Student: Which surface of the target does this binder cover? The target is an HTH-type transcriptional regulator from Syntrophomonas, and the design is a 73-residue minibinder.

Target: MEQERLLQARDIMVDAFGRVYAMFGMPEVVGRIYGLLFFSEQPLGLEDIASELEVSKATVSIHIRFLEGMKNVRKVWVKGSRRDYYEAERNTGKIMTEHLQSSFINEREITLEAAGRSREVLNDLRQSSDPAILQQTSLFGQYLDNLEEDYEWSLQFFKQMVEAWDKRQNR

Starting design: MTNKQRVEQAIREGREDVAANPGLPPAQRRFLERNLERVVQLAAFFDDDDDFGREQLRLQIDRVDFLRSRARQ

Computed backbone of the complex, before any changes:
């Protein structure tokens, strides 16, 4: 009746969040767990989530740690229970901002690590007696310098955005 | 013109700037393209209905202006 219609509305959104998270390269079940928690009046435990989504508790346990690490969900204390319960962060703009910041930080770390190894090779080539090699070594060094600057500026930008969300939330 | 419309226009122009510069090193081209796409994704969550949304969109405009300045070098 009306309760079944409420569950229908929830399940439409659980399916949609599954597809949204899949667009970002995550397993669909991750988005389904988030959607279920988003539309739950109370925090849910792993067994509750597993039952509602018809997946194993082990599956829920693996993926909810991922959601917790991304701050899409948070662990909450439920009076009278020692089990872990979870609730969704419902500010989706904040979630997206933090997700894109984390993706950028990972990209930056990979790129800067590679840039360091590349610069070591360039340093060895600075001893070359070939003027064409020396010129290209200097040019590649400039490319690495510019890339490092671009990542640093962009990192500060993401920090400003997340800080603005944190301040809004604490009001 | 709304800040949402300004961001969308700036993204299109920024993508044109990147495409128009064949001298961009491949890694820098990928950086610019990925960060323009990140602007697209973030802008979808803001609108001009309140001051917070307008300011977030303004930050995206500033970011695209930076990316465009790098694309033109």
């Amino acid at each position: 009746m009306e309760q079944e219609r409420l569950l229908q509305a929830r399940d439409i959104m659980v399916d949609a969040f599954g597809r949204v998270y899949a667009m970002f390269g995550m397993p669909e079940v991750v988005g389904r767990i988030y959607g279920l928690l988003f539309f739950s009046e109370q925090p849910l435990g792993l067994e509750d989530i597993a039952s509602e989504l018809e997946v194993s508790k082990a599956t829920v346990s693996i993926h909810i740690r991922f959601l917790e690490g991304m701050k899409n969900v948070r662990k909450v204390w439920v009076k009278g229970s020692r089990r872990d319960y979870y609730e969704a962060e419902r500010n989706t703009g904040k979630i997206m901002t933090e997700h894109l910041q984390s993706s950028f930080i990972n990209e930056r770390e990979i790129t800067l690590e590679a840039a360091g190894r590349s610069r070591e090779v360039l340093n060895d080539l600075r001893q070359s007696s070939d003027p064409a090699i020396l010129q290209q070594t200097s040019l590649f060094g400039q490319y690495l310098d510019n890339l490092e600057e671009d990542y640093e500026w962009s990192l500060q930008f993401f920090k400003q955005m997340v800080e603005a969300w944190d301040k809004r939330q604490n009001r | 013109m709304t800040n949402k419309q300004r961001v969308e226009q700036a993204i299109r122009e920024g993508r044109e700037d990147v495409a128009a510069n064949p001298g961009l090193p491949p890694a820098q081209r990928r950086f610019l393209e990925r960060n323009l796409e990140r602007v697209v994704q973030l802008a979808a969550f803001f609108d001009d209905d309140d001051d917070f949304g307008r300011e977030q969109l303004r930050l995206q405009i500033d970011r695209v202006d930076f990316l465009r300045s790098r694309a033109r070098q």

Tutor: It covers a helical surface where hydrophobic side chains lie among charged ones, using its second and third helices and nearby loops. All the structures and effects we discuss are computed predictions, untested by experiment.

Student: In the binder, what are tyrosine in place of Phe52 and phenylalanine in place of Leu59 likely to do to binding?

Tutor: Likely diminish it greatly. In the starting design, Phe52 rests against target Ala164, Trp165 and Arg168, and Leu59 against target Phe157. The mutant has no reliably predicted placement. Both replacements add bulk and may crowd the interface, but their effects can't be separated.

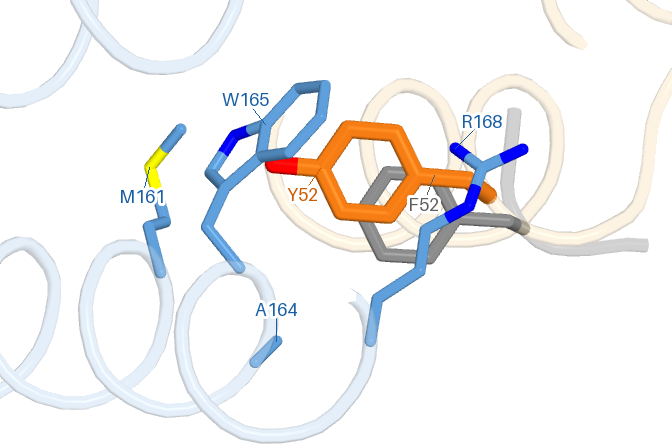
Tyrosine in place of Phe52, overlaid on the earlier pose near target Met161, Ala164, Trp165 and Arg168, with the old side chain gray, the new one orange and target residues blue. Only one of the repeated predictions is pictured each time, with dashes for its possible hydrogen bonds; only those that persist from model to model count as bonds in the text.

Student: Is glutamate in place of Asp50, with tyrosine in place of Phe52, expected to increase affinity?

Tutor: No; a large decrease is expected. Binder Asp50 forms a salt bridge with target Arg168, which Phe52 also touches, and the mutant's position is uncertain. Tyrosine's hydroxyl is a shared suspect in both mutants, though glutamate's extra length could also matter.

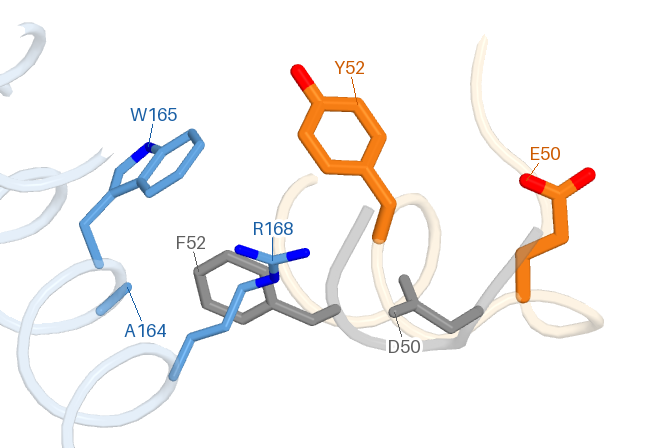
Tyrosine in place of Phe52 and glutamate in place of Asp50, near target Ala164, Trp165 and Arg168.

Student: Real talk, is serine in place of Phe31 bad news for binding?

Tutor: Yes, predicted binding suffers badly. The binder's ring lies against target Asp150 and Tyr151. Small, polar serine probably can't fill that space, and no convincing complex emerges.

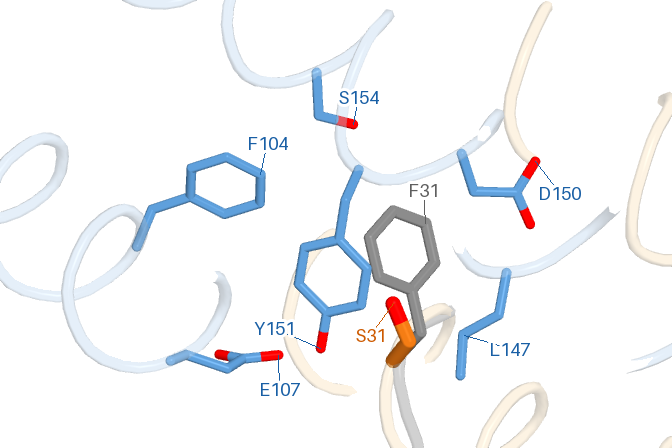
Serine in place of Phe31, overlaid on the earlier pose near target Phe104, Asp150 and Tyr151.

Student: Does alanine in place of Arg70 reduce the binder's affinity?

Tutor: Yes, it sharply reduces the computed affinity. Arg70 leans on target Asp150 and forms a salt bridge with it. Alanine has neither the reach nor the charge, which may be why the mutant can't be placed with confidence.

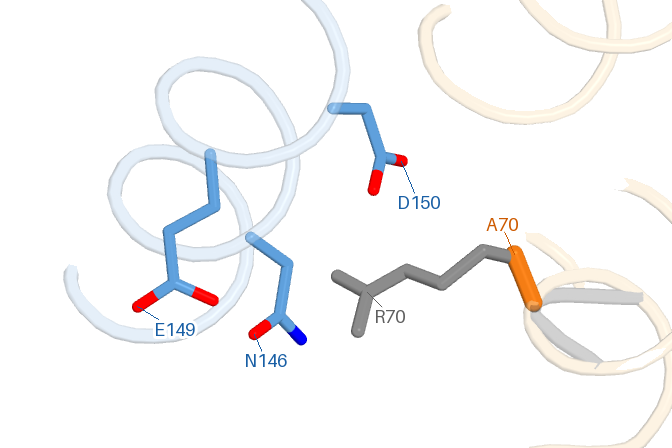
Alanine in place of Arg70, overlaid on the earlier pose near target Asn146, Glu149 and Asp150.

Student: Could you help me understand how tyrosine in place of Arg70 affects recognition of the target?

Tutor: Predicted recognition suffers greatly, again without a dependable arrangement. Tyrosine is large but can't make the salt bridge to target Asp150. Taken with alanine, it suggests that this acidic patch wants positive charge rather than mere size.

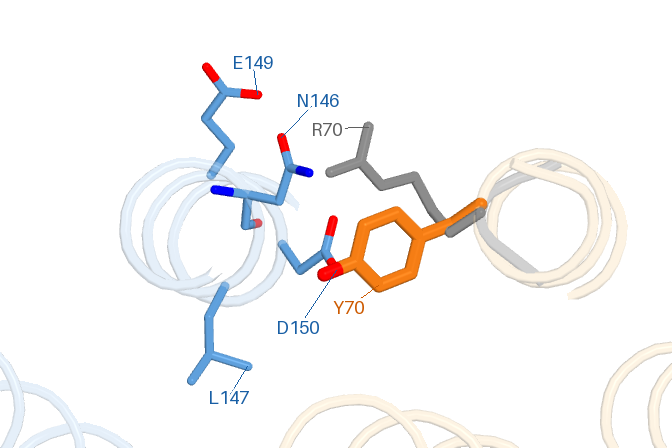
Tyrosine in place of Arg70, overlaid on the earlier pose near target Asn146, Leu147, Glu149 and Asp150.

Student: What's isoleucine in place of Phe66 likely to do to binding?

Tutor: Likely diminish it severely. Binder Phe66 sits against target Trp153, while the mutant's contacts are unresolved. A shorter, branched side chain may be a poor substitute for one aromatic ring meeting another.

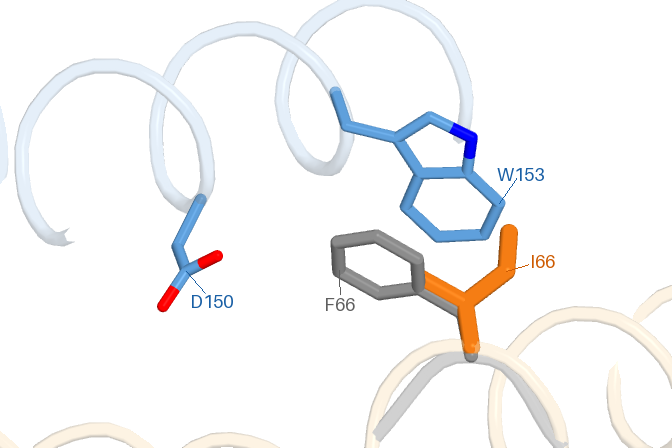
Isoleucine in place of Phe66, overlaid on the earlier pose near target Asp150 and Trp153.

Student: Are phenylalanine in place of Gln41 and methionine in place of Gln56 expected to increase affinity?

Tutor: Yes, an increase is expected, and this mutant becomes the running best. Gln41 meets only target Leu100, whereas phenylalanine also reaches target Val20, Phe24 and Met96. Gln56 grazes target Met161 and Ala164, whereas methionine settles against Met161 and Trp165.

Elsewhere, binder Phe46 gains target Met161, while binder Arg38 and Leu42 lose target Phe104 and Met96, respectively. Both replacements trade a polar amide for a nonpolar group on a hydrophobic surface, which plausibly helps, but neither can take the credit alone.

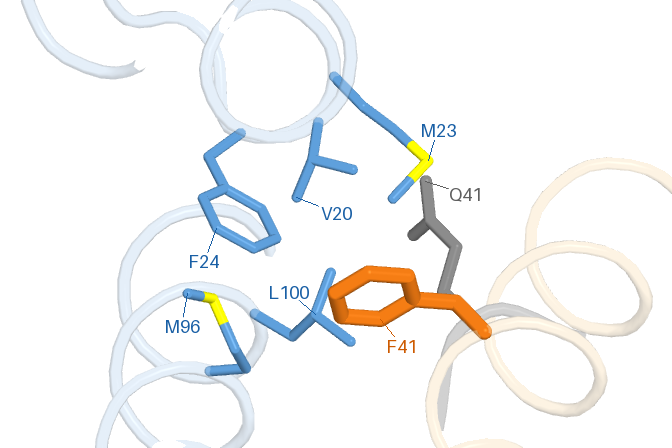
Phenylalanine in place of Gln41, near target Val20, Met23, Phe24, Met96 and Leu100.

Student: Frankly, are isoleucine in place of Phe46 and tyrosine in place of Met56 bad news?

Tutor: Yes, modelled binding suffers relative to the running best. Both old side chains touch target Met161 and Trp165, and both new ones keep Trp165 but lose Met161. Tyrosine adds a hydrogen bond to target Thr97, while binder Arg34 loses its own to target Tyr151. Either replacement could be responsible.

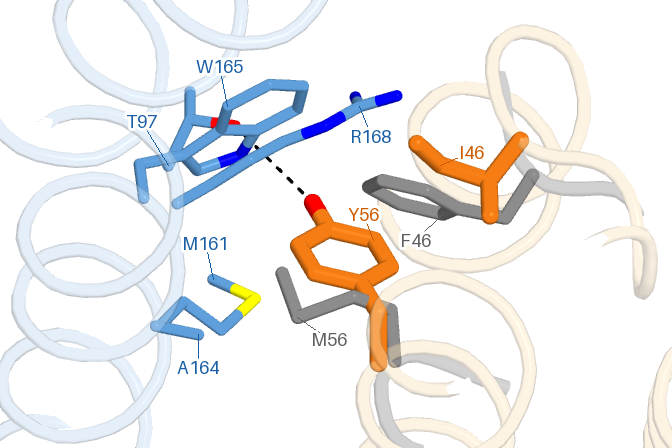
Tyrosine in place of Met56 and isoleucine in place of Phe46, near target Thr97, Met161 and Trp165.

Student: Does asparagine in place of Phe45 reduce affinity?

Tutor: Yes, it reduces predicted affinity. The ring covers target Thr92, Gly93 and Met96, but asparagine reaches only Gly93. Binder Phe41 also loses target Phe24 and Leu100, and target Phe104 exchanges binder Phe31 for Arg38. The large ring may help seat the whole helix.

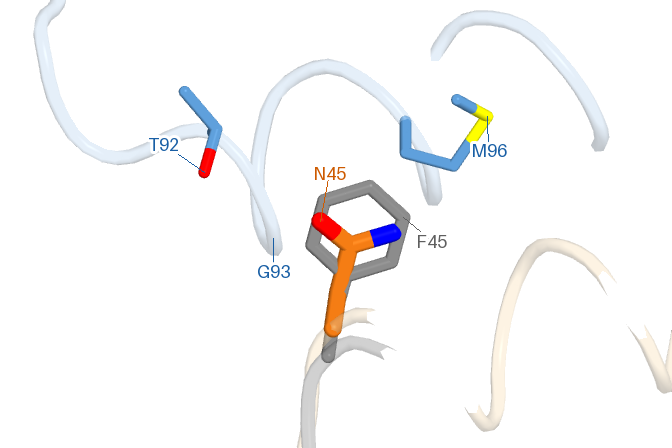
Asparagine in place of Phe45, near target Thr92, Gly93 and Met96.

Student: I wonder how leucine in place of Phe52 affects recognition.

Tutor: Recognition is predicted to suffer. Leucine still meets target Ala164, Trp165 and Arg168, though binder Phe46 loses target Met161. The contacts explain little here; perhaps a flat ring covers the same partners more fully.

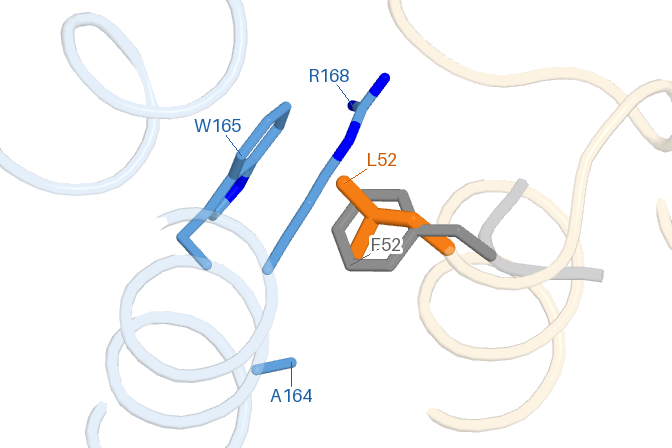
Leucine in place of Phe52, near target Ala164, Trp165 and Arg168.

Student: What's serine in place of Phe31 likely to do, now in the running best?

Tutor: Likely diminish binding drastically again, with no trustworthy placement. Here the ring touches target Phe104 as well as Asp150 and Tyr151. The replacements at binder positions 41 and 56 apparently can't make up for its removal.

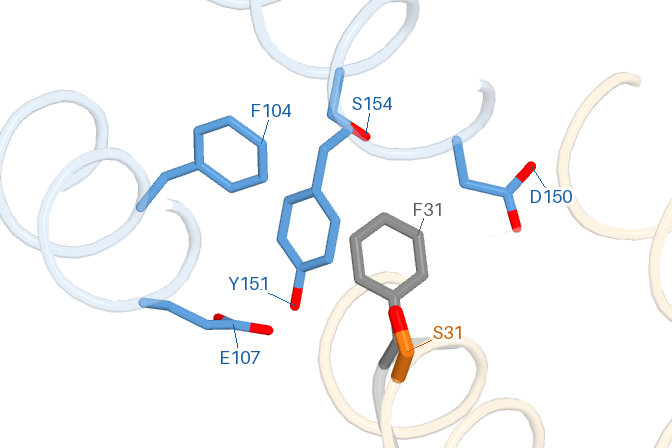
Serine in place of Phe31, near target Phe104, Asp150 and Tyr151.

Student: Is leucine in place of Phe46 expected to increase affinity?

Tutor: Yes, an increase is expected, so Leu46 joins the running best. Yet leucine only brushes target Met161 and Trp165, which phenylalanine presses against. Binder Arg63 gains target Trp153, binder Leu59 loses target Met161, and binder Arg34 loses its hydrogen bond to target Tyr151. These contacts don't explain the gain, though a smaller side chain might let the loop settle more easily.

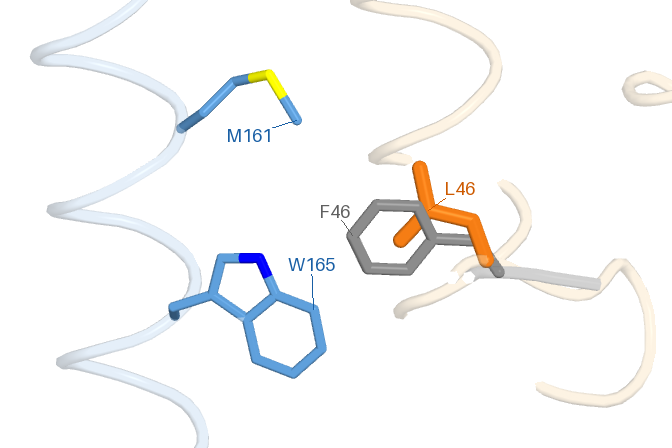
Leucine in place of Phe46, near target Met161 and Trp165.

Student: Honestly, is phenylalanine in place of Arg38 bad news for binding?

Tutor: Yes, computed binding suffers heavily. Binder Arg38 lies along target Leu100 and forms a salt bridge with target Glu107. A rigid ring offers nonpolar surface but no charge, which may explain why no clear binding mode emerges.

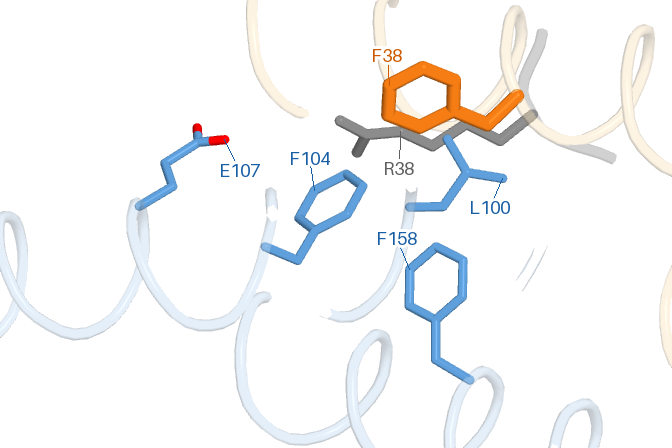
Phenylalanine in place of Arg38, near target Leu100, Phe104, Glu107 and Phe158.

Student: Do lysine in place of Phe31 and isoleucine in place of Phe66 reduce affinity?

Tutor: Yes, predicted affinity drops steeply. Phe31 nestles among target Phe104, Asp150 and Tyr151, and Phe66 meets target Asp150 and Trp153; the mutant's geometry is uncertain. Isoleucine alone harms the starting design, so we can't tell what lysine contributes.

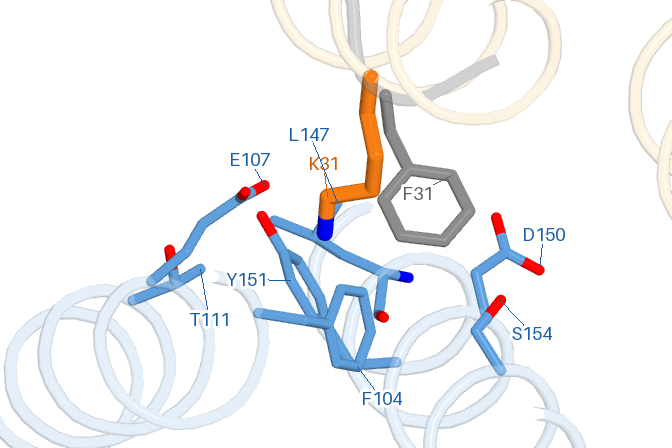
Lysine in place of Phe31, overlaid on the earlier pose near target Phe104, Glu107, Asp150 and Tyr151.

Student: Could you help me understand the effect of glutamine in place of Arg63 on recognition?

Tutor: Modelled recognition improves, and Gln63 is carried into the running best. Arginine lies against target Trp153, Phe157 and Phe158 with no salt bridge to the target. Glutamine keeps Phe157 and both touches and hydrogen-bonds to target Ser154. Binder Arg38, Leu42 and Leu46 also gain target Phe158, Phe157 and Trp165, respectively. A shorter, neutral side chain may suit this aromatic patch by pairing with its serine and letting neighbours close in.

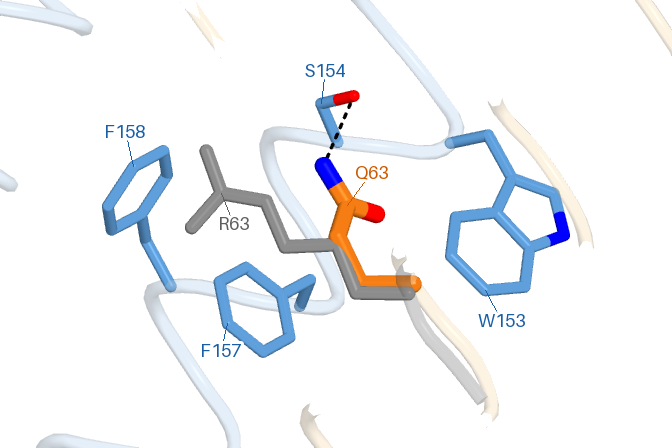
Glutamine in place of Arg63, near target Trp153, Ser154, Phe157 and Phe158.

Student: What's methionine in place of Phe41 likely to do to binding?

Tutor: Likely nothing much, so Phe41 stays. Methionine keeps target Leu100 but gives up Val20, Phe24 and Met96, while binder Arg38 gains target Phe104. Either that compensates, or the ring's extra contacts matter less than they seem to.

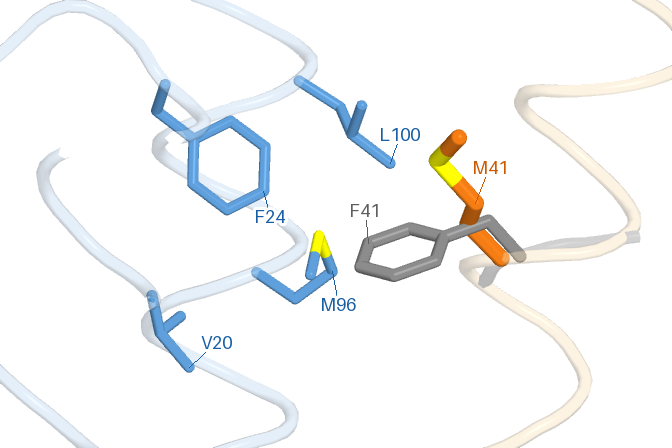
Methionine in place of Phe41, near target Val20, Phe24, Met96 and Leu100.

Student: Is valine in place of Pro25 expected to increase affinity?

Tutor: No; essentially no change is expected, and Pro25 stays. Either residue in this binder loop rests on target Tyr143, suggesting that a small nonpolar side chain suffices. Binder Arg70 gains packing against target Asn146 without evident benefit.

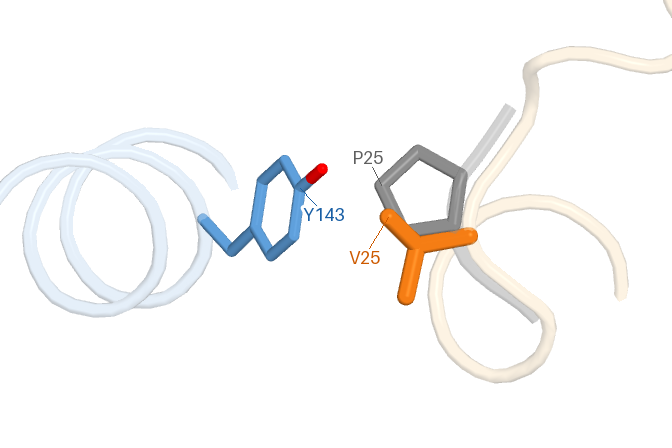
Valine in place of Pro25, near target Tyr143.

Student: Which design comes out best overall?

Tutor: The one with phenylalanine in place of Gln41, leucine in place of Phe46, methionine in place of Gln56 and glutamine in place of Arg63. It is predicted to bind far better than the start, with a confidently modelled interface.

Final design: MTNKQRVEQAIREGREDVAANPGLPPAQRRFLERNLERVVFLAAFLDDDDDFGREMLRLQIDQVDFLRSRARQ

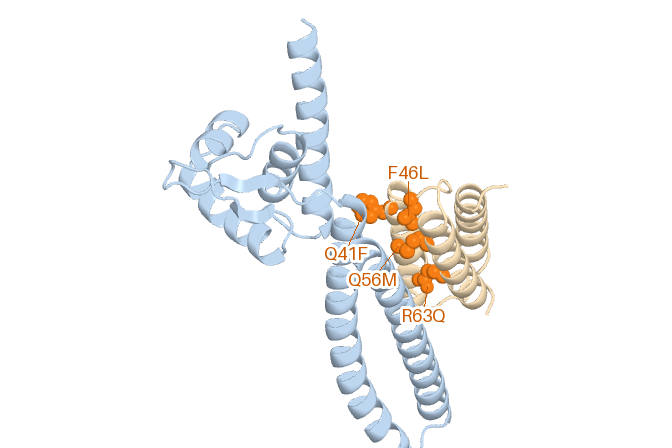
The whole final complex, with the target pale blue, the binder pale orange and side chains that differ from the start as orange spheres.

Student: So what does this target want from a binder?

Tutor: The predictions favor a broad hydrophobic face supported by salt bridges. They favor phenylalanine at binder positions 31, 45, 52 and 66, against target Tyr151, Met96, Trp165 and Trp153, respectively. They also favor arginine at binder positions 38 and 70, facing target Glu107 and the acidic Glu149 and Asp150.

Nonpolar residues at binder positions 41 and 56 are favored as a pair, with phenylalanine or methionine serving about equally at 41. Smaller can be better too: leucine is preferred to phenylalanine at binder position 46, and glutamine to arginine at 63, where it hydrogen-bonds to target Ser154.

The predictions argue against giving up those four rings or removing the charge at 38 or 70. Tyrosine at binder position 52 or 56 also deserves caution, although each appears only alongside another replacement.